The target was a peptidase from Neisseriaceae, possibly a single domain of it.

Target sequence: MTLRALSLLAVSAALVSGSLTAAAAPHKHSRAISQAQAVKIAKKRVGGGRVTDIDHSDGRWEIEIRRGCTEYDVDVSSQSGRVIKVDTDNHCDD

Starting nanobody, numbered sequentially rather than by an antibody scheme: DVQLQESGGGSVQAGGSLTLSCTASGLDSGIATVGWYRQAPGKERELIATITYEGTTKYKDSVQGRFIITRDNTGDNTKSTVTLQMNRLKPEDTAVYYCNTYSRRRDTETWGQGTRVTVSS

This is the structural model for those sequences.
């Protein structure tokens, strides 16, 4: 659970670089992959499981899946459907 | 941001039924677990039903067996719909009904504006 906050910090750090070119960035509502499609992709990547959390940020679906005592955090591009990242957290020996 | 909209409220006689819907709209949030709450006049808001993304439900004892929460996760649109079927309504079910969702990663709640249900004796 605590490790998930670290990925958000990396995005924040990119925003802090005070460039003089900081004009308003274009707003994009680019979401070609629905939540249901992203869940299917994420479940296939990790071999099934139960979805326990879903968020969307920075052009990606962020899907948490529990399989027994293992948690997966799967990032799926909301534009392409590619799996960007998989973090695994194993709690089997707690 | 996600906005939740409740619909389906109204007035009904005791023993009647109503179906509430919770639809999500907005650009950049996901909807995993959805809860239904209600707030009767002069009372605290109370959780009455939840449904997980996988369809697992829990109910407060006062509505168990009378209310049925369901959801449809199929289809390719960006909308989510969660439904609360309310049967055998009683005057004490009179309240404003709210749906909500919680993001575990962000530790935040999103609430709808509420829909009023009035049950006459």
């Amino acid at each position: 659970m605590t490790l998930r906050a670290l990925s958000l910090l990396a995005v924040s750090a990119a925003l802090v670089s005070g460039s003089l070119t900081a004009a308003a960035a274009p707003h994009k509502h680019s979401r070609a992959i629905s939540q249901a499609q992203a869940v299917k992709i994420a479940k296939k990547r990790v071999g099934g499981g139960r979805v326990t959390d879903i968020d969307h940020s920075d052009g990606r679906w962020e899907i948490e899946i529990r399989r027994g005592c293992t948690e997966y955090d799967v990032d799926v591009s909301s534009q392409s459907g590619r799996v960007i990242k998989v973090d695994t957290d194993n709690h089997c020996d707690d | 941001d996600v906005q939740l909209q409740e619909s389906g409220g109204g007035s009904v006689q005791a023993g009647g039924s109503l179906t509430l819907s919770c639809t999500a709209s907005g650009l950049d949030s996901g909807i995993a677990t959805v809860g239904w709450y209600r707030q009767a006049p002069g009372k605290e808001r109370e959780l009455i039903a939840t449904i997980t993304y996988e369809g697992t439900t829990k109910y407060k004892d006062s509505v168990q067996g009378r209310f049925i929460i369901t959801r449809d996760n199929t289809g390719d649109n960006t909308k989510s719909t969660v439904t609360l079927q309310m049967n055998r309504l009683k005057p004490e079910d009179t309240a404003v009904y709210y749906c909500n969702t919680y993001s575990r990663r962000r530790d935040t709640e999103t609430w709808g504006q509420g829909t009023r249900v009035t049950v006459s004796s």

All structures and binding outcomes described here were computed, and none was measured.

## Step 1: CDR1 and CDR2

The edits L27I, Y53R and E54D made the nanobody a far poorer predicted binder, with no reliable pose. Originally, L27 had rested against target H29, Y53 had covered the target's hydrophobic V39, V51 and I54, and E54 had formed a salt bridge with target K43. Placing a charged arginine on that hydrophobic patch was a plausible cause. The starting design remained the current lead.

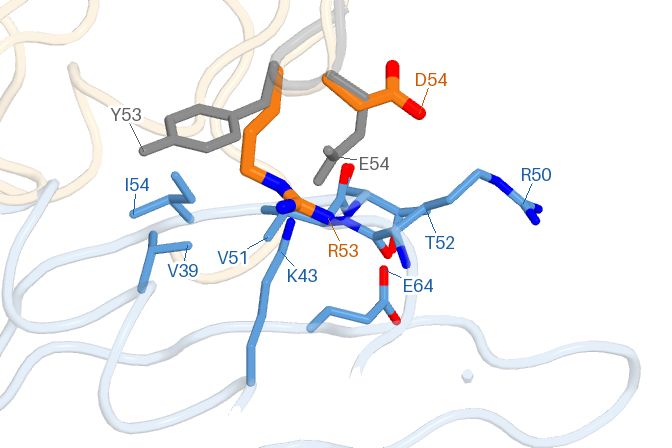
Y53R and E54D laid onto the earlier pose, with old side chains gray, new ones orange, and target residues including V39, K43, V51 and I54 blue. These views use one predicted model apiece and draw its polar contacts as dashes; a bond that most other predictions lack is treated as absent in the text.

## Step 2: Larger side chains in CDR1

With I31Y, A32L and Y102D, the design came out far behind in the prediction and could not be placed confidently. The backbone of I31 had hydrogen-bonded to target Q35, while A32 had fitted against target D53 and I54. Larger residues may have crowded this spot, and aspartate at 102 may have been repelled by target D53, which the tyrosine had grazed.

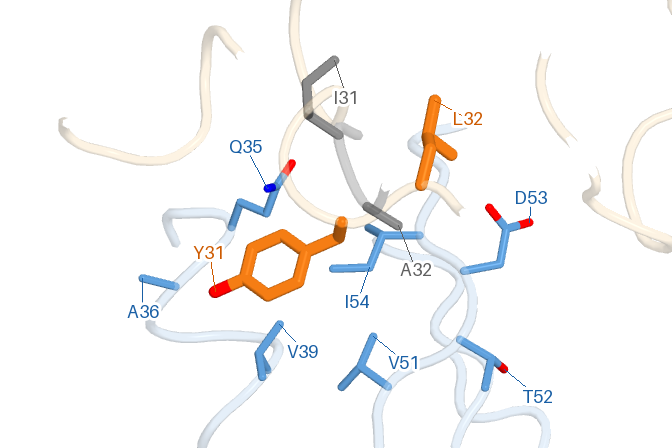
I31Y and A32L near target Q35, D53 and I54.

## Step 3: All three loops

Combining D28S, Y53F, E54D and S103R gave a poorer predicted binder. D28 had hydrogen-bonded to target H56, and S103 to target D55. Arginine might seem a natural partner for that aspartate, but a salt bridge needs room as well as opposite charges. The pose was too uncertain to show which edit mattered.

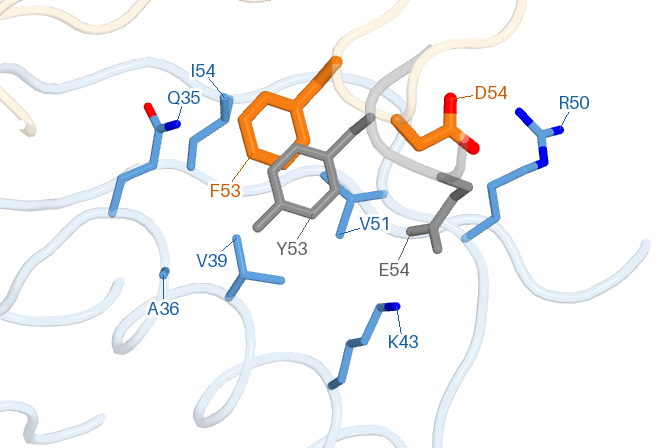
Y53F and E54D with target V39, K43, R50 and V51.

## Step 4: Two lysines and a phenylalanine

L27F, G30K and R104K left the design far behind in the prediction, without a dependable pose. G30 had lain close to target Q35, I54, D55 and W61, where a long lysine may not have fitted. R104 had formed salt bridges with target E64 and E71, and the effect of replacing it could not be separated from the CDR1 edits.

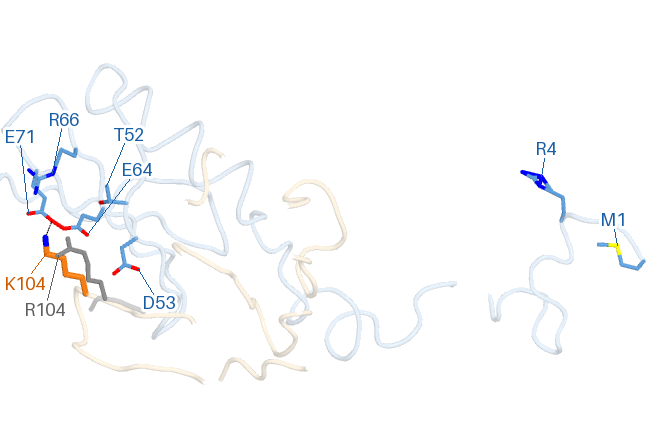
R104K near target D53, E64 and E71.

## Step 5: Proline in CDR1

The variant carrying D28S, S29P, Y53F and E54D was a much poorer predicted binder, and its placement was unresolved. S29 had only brushed target R31, H56 and W61. Proline restricts the backbone and removes an amide hydrogen, so it could have disturbed the loop even from this lightly engaged position.

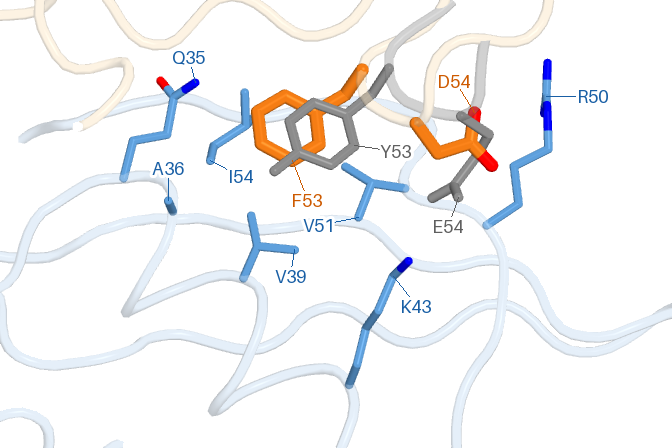
Y53F and E54D beside target V39, K43, V51 and I54.

## Step 6: Two conservative edits

I31V and R105K together came out far behind in the prediction, yielding no trustworthy pose. I31 had bonded to target Q35 through its backbone, which valine could also do. R105 had lain against target E62 and formed a salt bridge with it. Lysine kept the charge but lacked arginine's broad, flat guanidinium group, which may have mattered here.

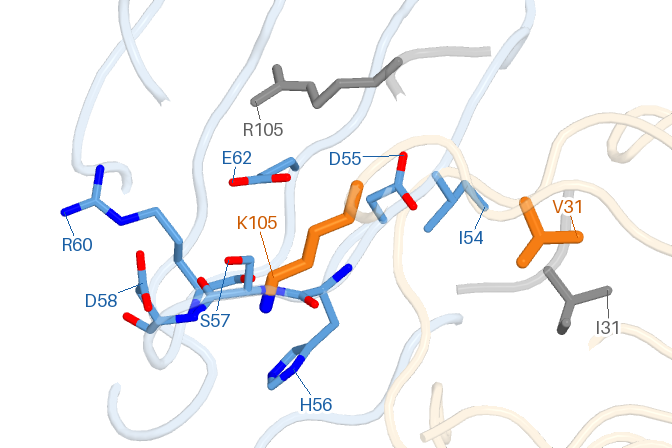
R105K and I31V overlaid on the earlier pose, with target I54, D55 and E62.

## Step 7: A conservative edit in each loop

I31V, E54D and R104K produced a better predicted binder, which became the current lead. V31 kept the backbone hydrogen bond to target Q35. D54, though shorter than glutamate, still paired with target K43, leaned on target R50 and hydrogen-bonded to the backbone of target V51.

K104 preserved the contacts with target D53, E64 and E71 and added packing against E64. Nearby, R105 settled against target D55, and R106 gained a hydrogen bond to the backbone of target H56. A closer fit of CDR3 may explain the gain, although no edit was isolated. Since I31V was tolerated here, R105K became the likelier cause of the loss in step 6.

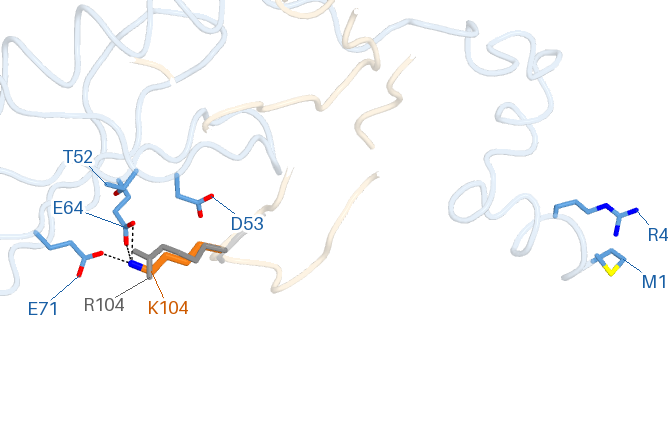
R104K with target D53, E64 and E71.

## Step 8: Three neighbours and the CDR2 ring

S29R, G30S, V31G and Y53F made a poorer predicted binder than the current lead, and the pose shifted. R29 reached target D53 and D55, while G31 and F53 made backbone hydrogen bonds to target I54 and T52, respectively. However, A32 lost its packing against target D53 and I54, and D54 traded its salt bridge with target K43 for one with R50. The new contacts apparently did not compensate for the old arrangement.

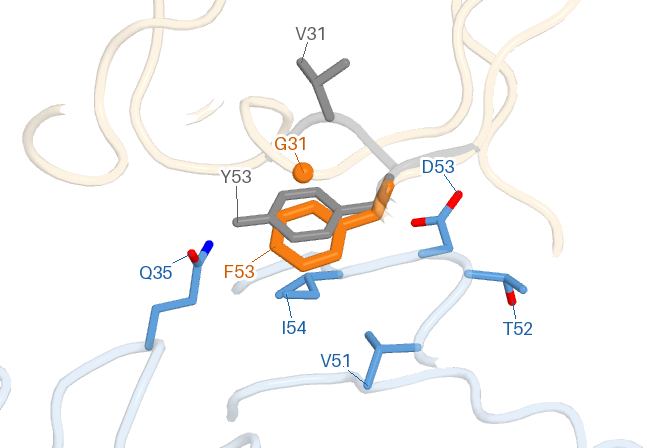
Y53F and V31G near target V51, T52 and I54, with the old binder laid onto the new pose.

## Step 9: More positive charge

With S29R, Y102K, S103V and D107N, the design came out ahead in the prediction, and all four edits were carried forward. R29 formed a salt bridge with target D55 and V103 packed against it, where both serines had made only glancing contacts. Position 102 still just skimmed target D53, and 107 still had no steady partner.

Elsewhere, R106 gained a salt bridge with target E62. K104 lost its packing against target E64 and its bridge to E71, and R105 its packing against target D55. On balance, the more positive binder probably suited this acidic surface.

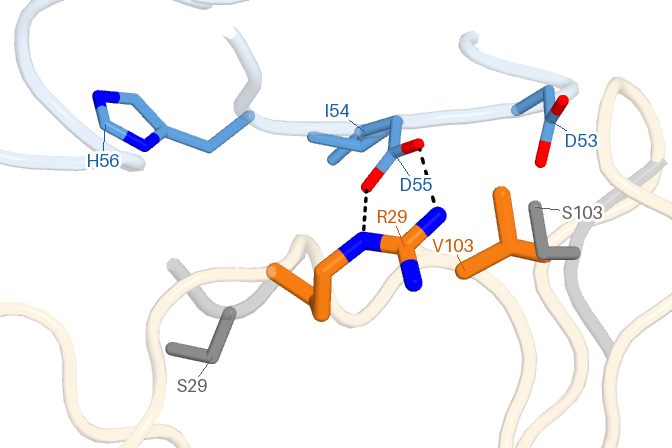
S29R and S103V around target D53, D55 and H56.

## Step 10: Positions 30 and 53

G30E with Y53S was a far poorer predicted binder and had no well-defined pose. Serine could hardly cover target V39, V51 and I54 as the tyrosine ring had. Glutamate at 30 also brought bulk and negative charge near target D55, so either edit could have been responsible.

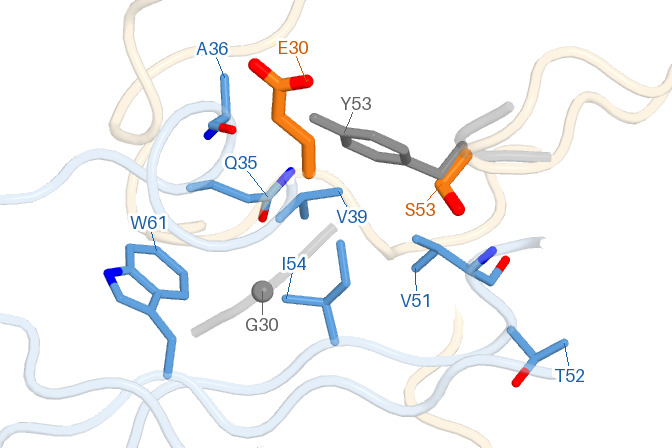
Y53S and G30E placed on the earlier pose, near target Q35, V39, I54 and W61.

## Step 11: Neutral residues at 54 and 105

D54A and R105N put the design far behind in the prediction, leaving its position uncertain. In the current lead, D54 paired with target K43, and R105 with target E62 and D73. The edits left the net charge unchanged, suggesting that the placement of charges mattered beyond their sum.

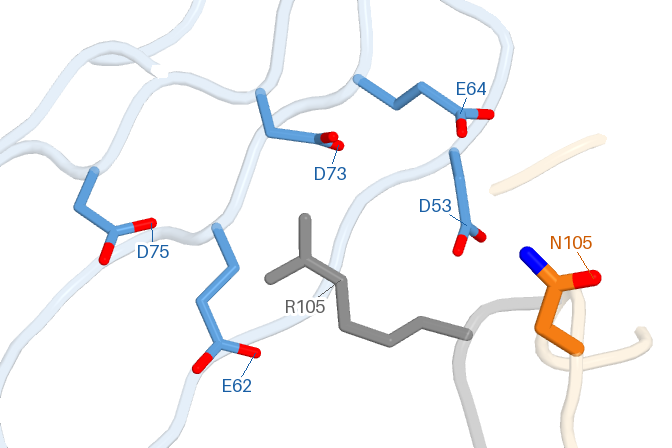
R105N superimposed on the earlier pose, with target D53, E62 and D73.

## Step 12: Basic residues and G30

The set R29K, G30N, K102A and R105S gave a much poorer predicted binder with no convincing pose. Serine could not reproduce the salt bridges from R105 to target E62 and D73, a likely cost. The other edits changed a partner of target D55, enlarged the glycine beside it and removed further positive charge.

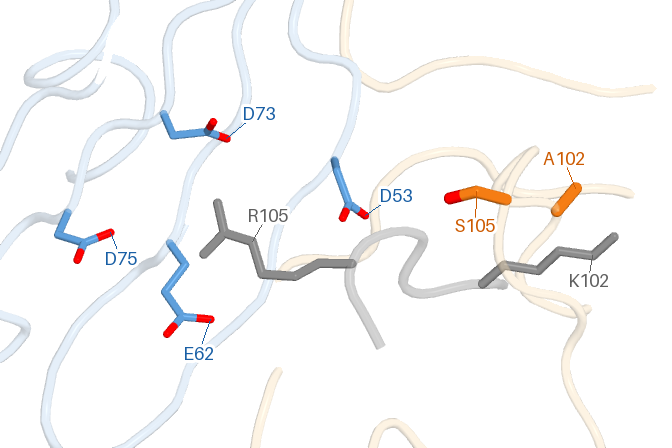
R105S and K102A on the earlier pose, beside target D53, E62 and D73.

## Step 13: Positions 29 and 103

R29M and V103A came out behind in the prediction. Methionine gave up the salt bridge to target D55 and only grazed target Q35, H56 and W61, whereas A103 still packed against that aspartate. R105 switched from target D73 to D75, approaching the like-charged target K85. Both the missing bridge and this repulsion may have contributed.

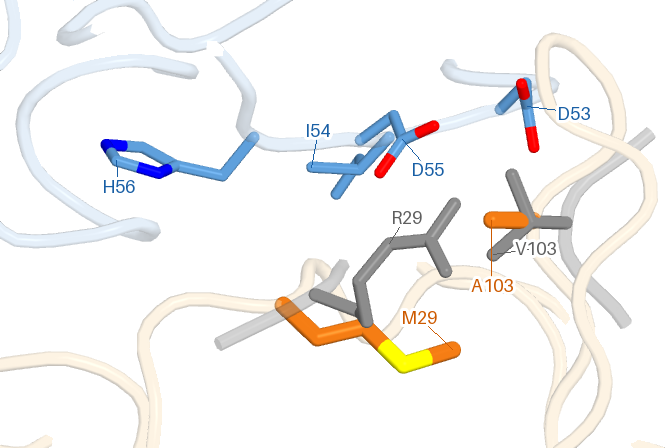
V103A and R29M near target D53, D55 and H56.

## Step 14: Positions 28 and 108

D28G and T108I yielded a better predicted binder and entered the current lead. D28 had by now only lightly touched target R31 and H56, and glycine kept just the latter contact. Neither residue at 108 engaged the target steadily, and L27 lost its backbone hydrogen bond to target R31. These contacts did not explain the gain, though shedding a negative charge near an acidic surface might have helped.

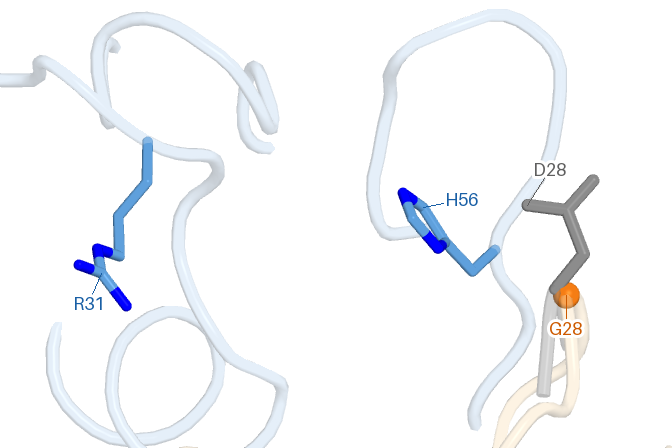
D28G beside target R31 and H56.

## Step 15: Leucine and asparagine

Pairing Y53L with R106N sent the design far behind in the prediction, and no reliable pose emerged. R106 had formed salt bridges with target D55 and E62, which neutral asparagine could not do. Leucine remained hydrophobic but may have matched target V39, V51 and I54 less well than a flat ring.

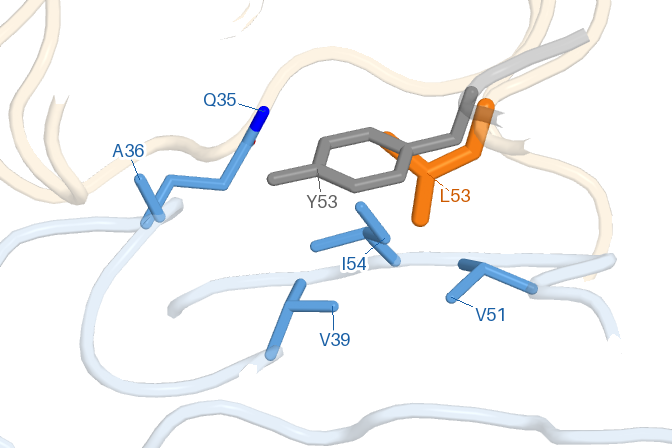
Y53L laid onto the earlier pose, with target V39, V51 and I54.

## Step 16: Small residues exchanged

G28L, G30S and D54G made a far poorer predicted binder whose pose was unclear. Glycine at 54 removed the carboxylate that had engaged target K43 and the backbone of target V51. Replacing both CDR1 glycines, near target H56, may also have restricted that loop's shape.

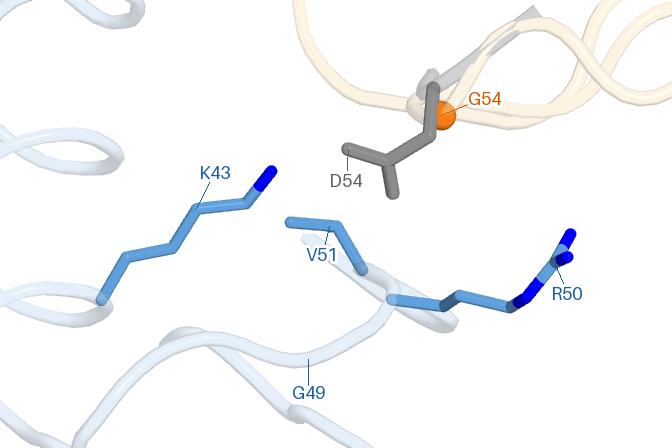
D54G overlaid on the earlier pose, near target K43, R50 and V51.

## Step 17: Close relatives at 53 and 104

With Y53F and K104R, the design was a much poorer predicted binder. F53 still covered the hydrophobic patch and also packed against target Q35. R104 kept the bonds to target D53 and E64 and added one to the backbone of target T52, but no longer packed against D53.

R29 gained contacts with target D55 and H56, while framework residue K79 lost its packing against target Q35, and R105 its salt bridge with target D53. These mixed changes did not readily explain so large a drop.

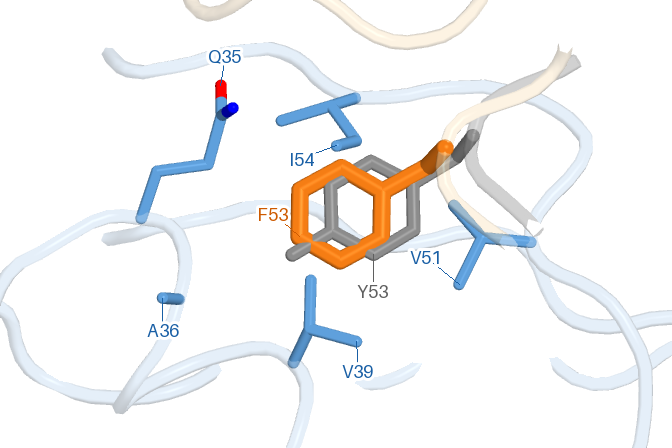
Y53F among target Q35, V39, V51 and I54.

## Step 18: Amides in CDR3

Y53L, V103Q and K104N came out far behind in the prediction, with no dependable placement. The edits removed the ring from the hydrophobic patch, lengthened the side chain against target D55 and neutralized the partner of target E64. Any of these could have contributed.

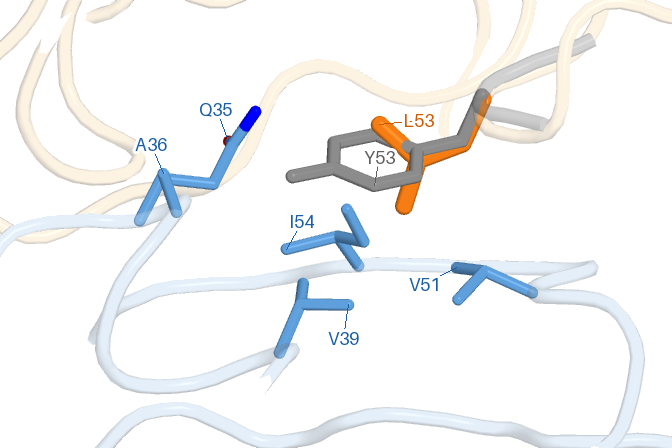
Y53L on the earlier pose, beside target Q35, V39, V51 and I54.

## Step 19: Two prolines

R29P, T33P, D54S and K104R resulted in a far poorer predicted binder that lacked a credible pose. The charges through which R29 and D54 had paired with target D55 and K43 were gone. T33 had made no steady contact, but two prolines could have distorted CDR1.

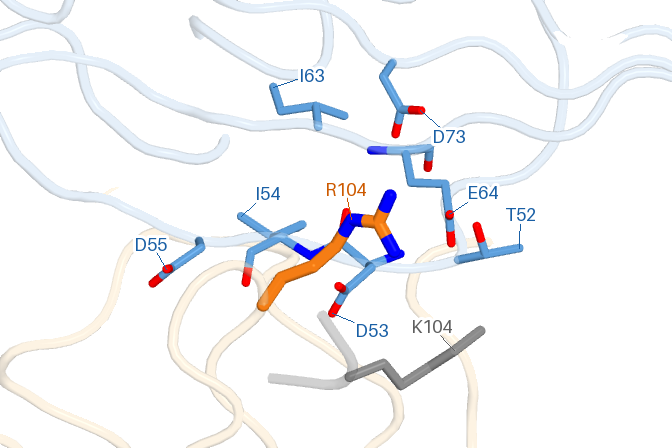
K104R superimposed on the earlier pose, with target T52, D53 and E64.

## The final design and what the predictions favored

The best design came from step 14 and was a far better predicted binder than the start, with a confidently modelled interface. It carried D28G, S29R, I31V, E54D, Y102K, S103V, R104K, D107N and T108I.

Final sequence: DVQLQESGGGSVQAGGSLTLSCTASGLGRGVATVGWYRQAPGKERELIATITYDGTTKYKDSVQGRFIITRDNTGDNTKSTVTLQMNRLKPEDTAVYYCNTKVKRRNIETWGQGTRVTVSS

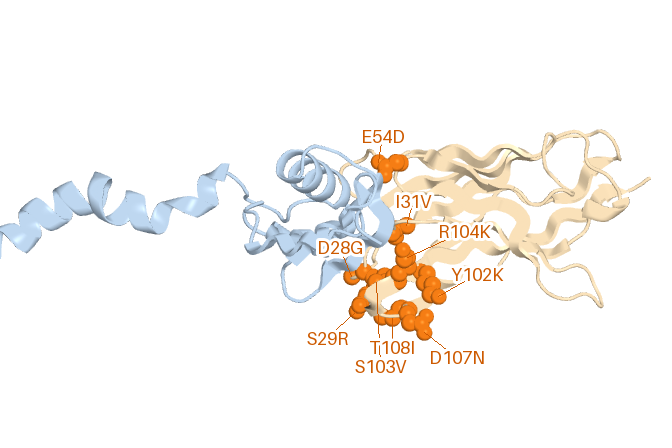
The final complex, with the target pale blue, the binder pale orange and side chains that differ from the start as orange spheres.

The predictions favored well-placed positive side chains along the target's acidic strands. Binder R29 met target D55, K104 met E64, R105 met D53, E62 and D73, and R106 met D55 and E62. Arginine and lysine did not appear interchangeable, with lysine favored at 104 and arginine at 105. Because edits always came in groups, these preferences remained inferences.

In CDR2, the predictions favored tyrosine at 53 over target V39, V51 and I54, and an acidic residue at 54 facing target K43. Compact residues completed the fit: binder G30 and A32 near target I54, V31 with its backbone bonded to target Q35, and V103 against target D55.

The edits to avoid, on this computed evidence, were replacing binder Y53, R105 or R106, neutralizing position 54, enlarging positions 30 or 32, and introducing proline into CDR1.